The target is malonic semialdehyde reductase from Eubacteriales: MDVLECIRRRRSIRRFKPEKVGRSEIEQLIDCARWAPSWNNCKAVRYTAVENEAELKRIAETLVAPENVRIVGNAPLLLVLSIVKKRSGYERNGTTSTAKGSSWEMFDTGVACQNICLAAHAMGLGTCILASFDEDGVSRQVELPEDEEIIALVACGYPDGSPVPPRRKEVCEILRYRM

The starting design is a 75-residue minibinder: MTKEEAVEKFVEKFKERYPELLGMLKDEEDVRDYAVHMVNLFGATTEEEVLEALEEFKEILEYYKEKGSKPSFFQ

The two are predicted to dock like this:
Amino acid sequence: MDVLECIRRRRSIRRFKPEKVGRSEIEQLIDCARWAPSWNNCKAVRYTAVENEAELKRIAETLVAPENVRIVGNAPLLLVLSIVKKRSGYERNGTTSTAKGSSWEMFDTGVACQNICLAAHAMGLGTCILASFDEDGVSRQVELPEDEEIIALVACGYPDGSPVPPRRKEVCEILRYRM
Amino acid sequence: MTKEEAVEKFVEKFKERYPELLGMLKDEEDVRDYAVHMVNLFGATTEEEVLEALEEFKEILEYYKEKGSKPSFFQ
């Protein structure tokens, strides 16, 4: 698939077929994610794949915001994206390297996350990024290491239908030239 | 109906049934963006399915009204 076509046609998929995502597909998604650039190549992003139906149901029913209940409840796979604290944007002595401070943690995770979404689309999968959930609750549920901070959830599966595309601003509204 | 027609029906019914909740949303474009989200969530293509999506949207908005915020999503 042409990369520009993939970028333009990827959508947030909120309805999934019940078919499971195979382990080889999950590993391929992470293989694409790890090729994302990161601050000073710190390699701090981590991935937890939740496949168990009972665990997915527990997360959907008790640990996500109301708008995310149906999405997680019908997804065969939930990827938990986390990051090892105090690497991205930090010096070895633990001080921040730039005025952005720890915000590079969010940036690095976002770059890796979009690689997952594009790779999934190219493989015939769909994804939906979720930001409204009980961070401490999900972290405890999936047993994240203490040195990691949860950043986002990504529901993943085979799409059940085609979504109405969202509106986007035109290029001229968001691009400025310096002449 | 098409999903695009379902979006317009959703917007119409939201304004008709829940005008008191319009103040939680910035403008008409914002309302349409949430309508797209809800129609896609339900795969709504019938009037019954649009109304089901609308009722869930109303419940979501009421949850956030108590918190002084509004739902967020990625599209």

The target's site is mostly loops, rich in arginines such as R14, R15 and R167, with a nonpolar stretch from P163 to P166. A target helix adds P66, E67, R70 and I71, and a strand adds I129. The binder covers this surface with three helices and its C-terminal tail.

Every structure and binding change here is a computed prediction, unconfirmed by measurement. Each trial mutates the parent, meaning the best binder so far.

Trial 1 makes E29D and F74D, and predicted target engagement falls below the parent's. The shorter D29 still touches target R167 but loses the salt bridge. In the tail, F74 lies against target I129 and hydrogen-bonds through its backbone to S12 and R14, whereas D74 only grazes R14. A carboxylate is probably a poor partner for that isoleucine.

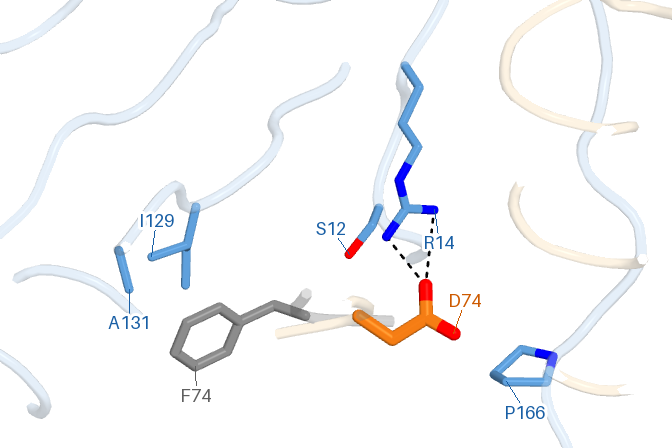
F74D is shown near target S12, R14 and I129, with the old side chain gray, the new one orange and target residues blue. Each close-up shows one of several predicted models, with close polar atoms joined by dashes; only those that persist from model to model count as bonds in the text.

In trial 2, the K3H, E29Q, F42Y and Y64N variant's predicted affinity sinks far below the parent's. H3 keeps the lysine's contacts, and Q29 trades the salt bridge to target R167 for a hydrogen bond. Y42 gains a hydrogen bond to target R70 but loses a backbone bond to R15. N64 seems too short to replace the tyrosine's packing and hydrogen bond with target E67. No single mutation can be blamed.

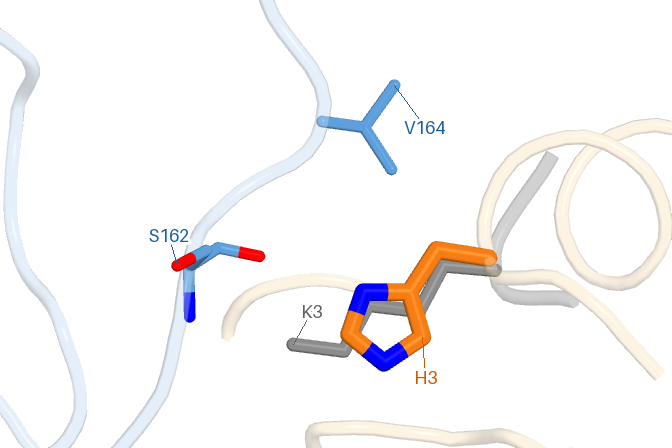
K3H is shown beside target S162 and V164.

Trial 3 alters the binder with E29W, V36I, N40M and P71E, and its modelled grip loosens greatly. No reliable bound structure emerges, so the new contacts are unknown. In the parent, these positions touch target R167, V164, P163 and E67. One suspect is N40M, since methionine lacks the amide that likely bonds to the backbone of target V164.

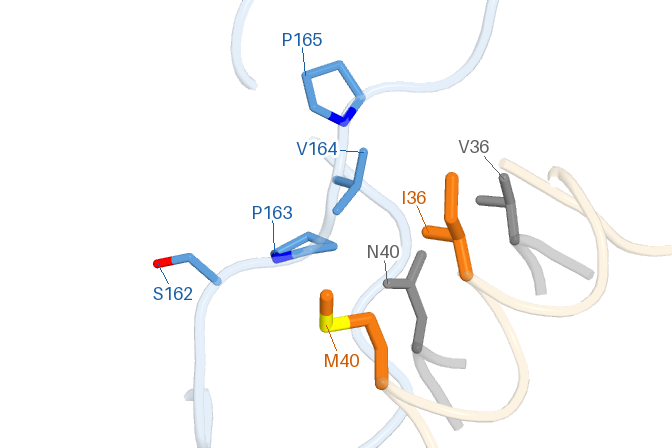
N40M and V36I appear with target S162 through P165.

Computationally, trial 4's binder, carrying N40D, F42V, G43Y and Q75H, binds less favorably than the parent. D40 forms a salt bridge with target R14 but lets go of V164, while the smaller V42 nearly loses target R70. Y43 now rests on target R15, and H75 adds hydrogen bonds to target R10 and R14. These gains apparently cannot cover the losses.

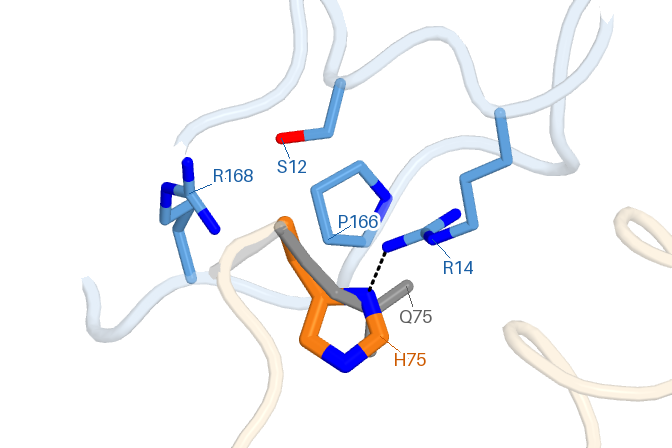
Q75H is drawn with target R14, P166 and R168.

The H37D and Q75N mutant of trial 5 is expected to bind more avidly than the parent. D37 replaces histidine's hydrogen bond and packing on target R14 with a salt bridge. N75 adds a hydrogen bond to that same arginine while keeping target P166 and R168. An acid and an amide both suit arginine's positive, hydrogen-donating tip, so either may help. Both carry forward.

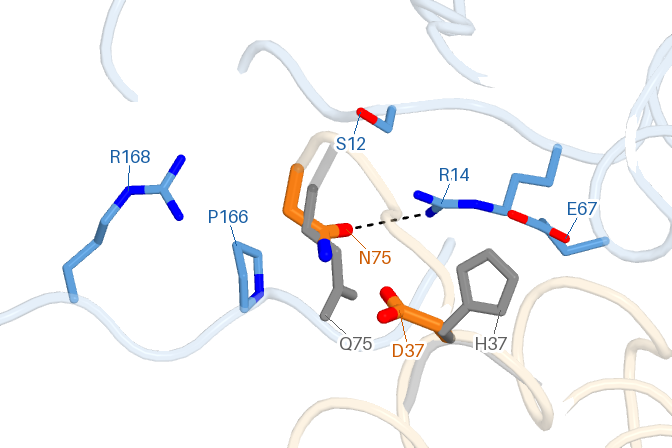
Q75N and H37D appear with target R14, P166 and R168.

Here's what E29Q and D33Y do in trial 6: they lower predicted affinity. Both of the original acids form salt bridges with target R167, and neither replacement holds a steady contact. The cost could come from the lost charges or from fitting in a bulky tyrosine.

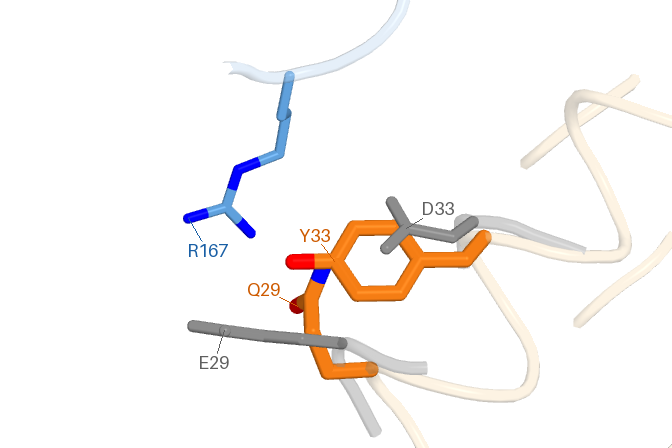
E29Q and D33Y are shown with target R167.

Trial 7 makes I60M and F73V, and computed engagement is reduced. M60 extends the isoleucine's contact with target E67 to include P66. However, V73 gives up the ring's packing against target R14 and E67, and binder S72 loses its hydrogen bond to target S132. The tail looks the likelier source of trouble.

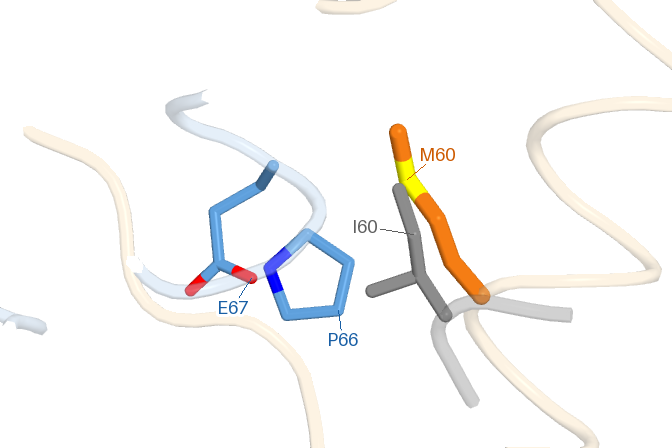
I60M is drawn beside target P66 and E67.

In trial 8, the N40L, L41Q, I60K and N75S variant's predicted affinity drops far below the parent's. The binder cannot be placed with confidence, so contacts offer no explanation. Chemically, N40L removes an amide facing target V164, and L41Q puts a polar group where leucine meets target R14, R70 and I71.

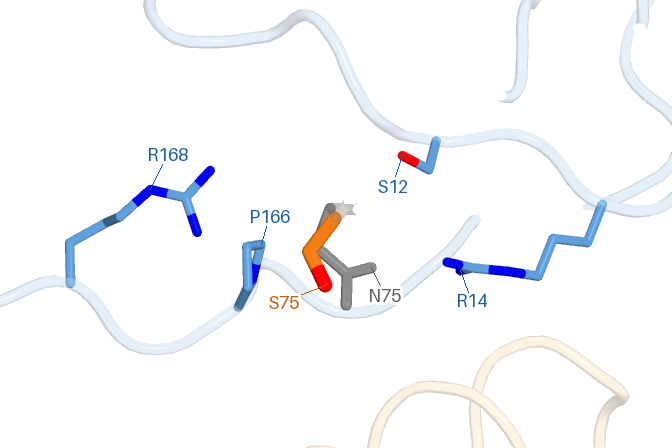
N75S appears with target R14, P166 and R168.

Trial 9 alters the binder with K3M and I60L, and its modelled grip tightens. M3 stays against target V164 but drops lysine's hydrogen bond to the S162 backbone, and binder E4 now touches V164 too. L60 reaches target P66 as well as E67, plausibly because leucine fits proline's nonpolar ring. Their contributions aren't separated, and both mutations join the parent.

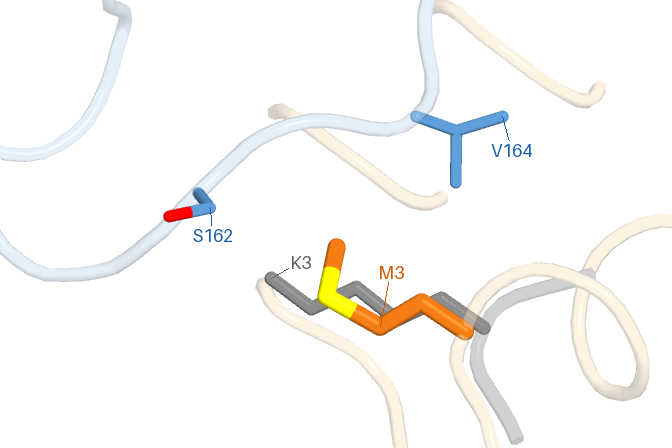
K3M is shown beside target S162 and V164.

Computationally, trial 10's binder, carrying E20H and E56F, binds comparably to the parent, which stays. Position 20 has no stable target contact either way. F56 exchanges a salt bridge with target R70 for packing on E67. Other contacts slip, including binder D37's bridge to target R14, so gains and losses may cancel.

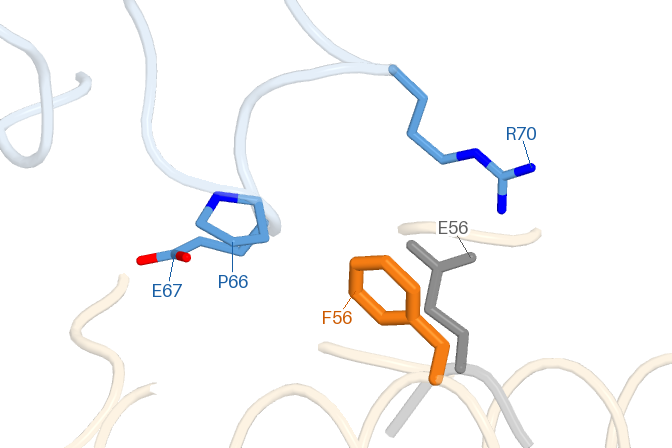
E56F is drawn with target P66, E67 and R70.

The N40W and Y63V mutant of trial 11 is expected to bind far less avidly than the parent. W40 spreads across target S12 to R14 and G161 to P163, yet loses the backbone bond to V164. Binder V7 and V36 also leave that valine, and V63 loses the tyrosine's contact with target P66. The large indole may be pushing the binder out of position.

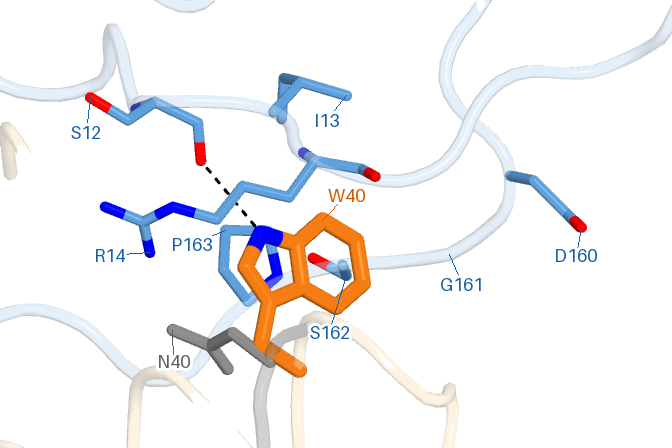
N40W appears with target S12 through R14 and D160 through P163.

Here's what P71H and F73V do in trial 12: they sharply lower predicted affinity. H71 loses proline's contact with target E67, and V73 leaves target R14 and only brushes E67. The tail also sheds hydrogen bonds to target S132 and R14. This second setback involving F73V suggests that the ring helps seat the tail.

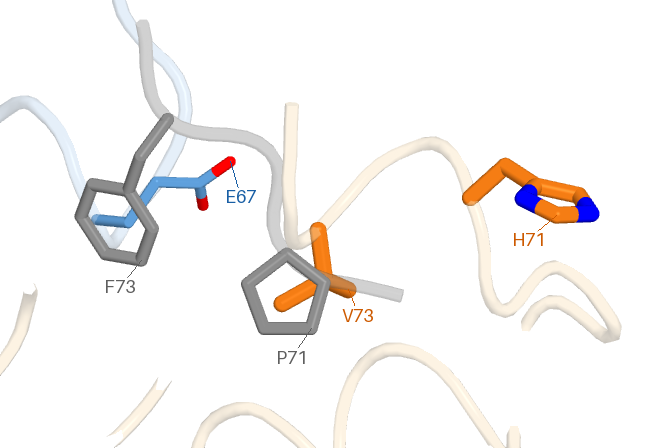
F73V and P71H are shown near target E67, with the old binder overlaid on the new pose.

Trial 13 makes E29Q and D33N, and predicted engagement is comparable to the parent's, so neither is kept. Both salt bridges to target R167 vanish, which suggests they are dispensable in this parent. Trial 6's loss may therefore reflect the tyrosine, or its different parent, more than charge alone.

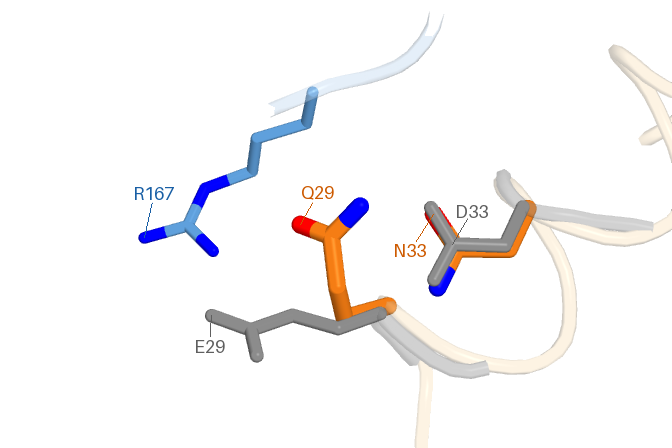
E29Q and D33N are drawn with target R167.

In trial 14, the E28D, E56F, S72V and F74I variant's predicted affinity rises above the parent's. Position 28 stays off the interface, F56 again swaps target R70 for E67, and V72 loses serine's hydrogen bonds to target E67 and S132. Unlike the earlier aspartate, the nonpolar I74 preserves packing on target I129 and the backbone bonds to S12 and R14. Binder N75 gains a backbone bond to target R10. These mixed changes don't clearly explain the improvement, but all four mutations carry forward.

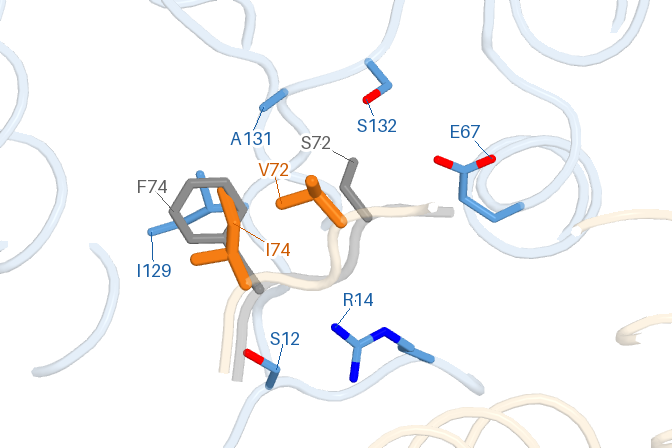
F74I and S72V appear with target S12, R14, E67, I129 and S132.

Trial 15 alters the binder with E4D and F42Y, and its modelled grip stays about the same. The shorter D4 nearly loses target V164, while Y42 leans on target R70 as phenylalanine does, suggesting either ring serves. The parent is retained.

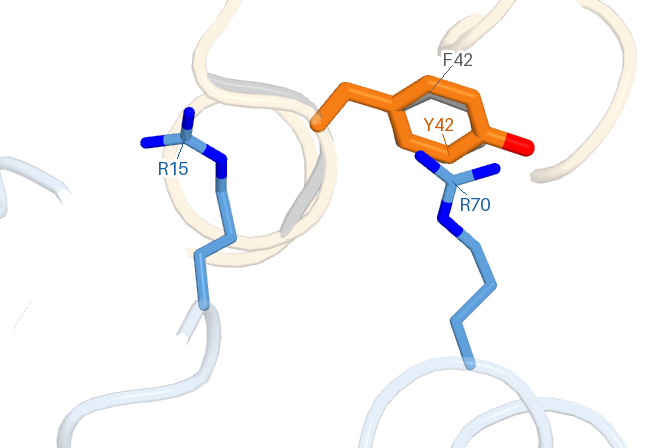
F42Y is shown beside target R15 and R70.

Computationally, trial 16's binder, carrying D37E, F42P, G43E and V72F, binds far less favorably than the parent. Three glancing contacts become closer ones: E37 forms a salt bridge with target R14, E43 meets target R15, G161 and S162, and F72 shifts to target A131 and S132. But binder positions 41 and 42 both leave target R70, and binder F73 and I74 lose contacts with R14. Proline may distort the end of its helix, though nothing isolates that effect.

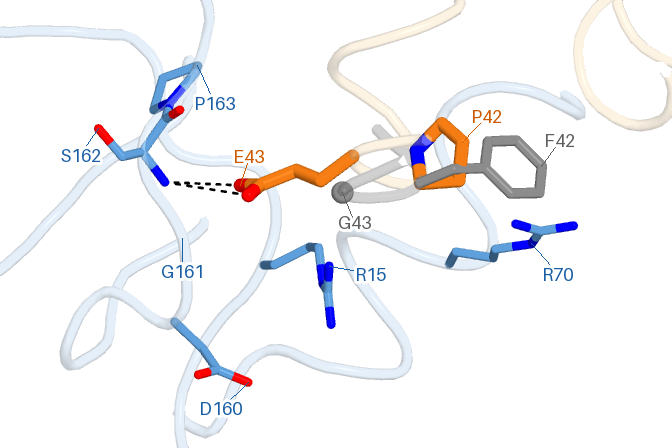
G43E and F42P are drawn with target R15, R70, G161 and S162.

The best design comes from trial 14 and is predicted to bind far better than the start. It carries K3M, E28D, H37D, E56F, I60L, S72V, F74I and Q75N: MTMEEAVEKFVEKFKERYPELLGMLKDDEDVRDYAVDMVNLFGATTEEEVLEALEFFKELLEYYKEKGSKPVFIN

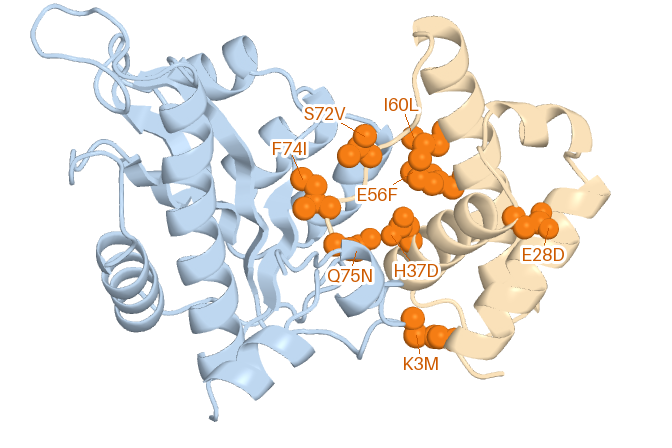
The final complex shows the target in pale blue and the binder in pale orange, with side chains that differ from the start as orange spheres.

So what does this target want? The mutations come in groups, so each lesson is an inference. The predictions favor asparagine at binder position 40, bonded to the backbone of target V164, with binder V7 and V36 packed against that valine. Along the target helix, they favor nonpolar and aromatic binder residues: L41 and a ring at 42 against target R70, and L60, Y63 and Y64 over target P66 and E67.

In the binder's tail, they favor a ring at 73, a hydrophobic residue at 74 against target I129, and N75 bonded to target R14. Binder D37 arrives alongside N75, although its salt bridge has faded in the final model. The salt bridges to target R167 and R70 appear negotiable.

The predictions disfavor designs that replace N40, shrink the ring at 42 or 73, or put an acid at 74. Above all, they disfavor gaining new contacts at the expense of the existing hold on target V164 or the seating of the tail on target R14.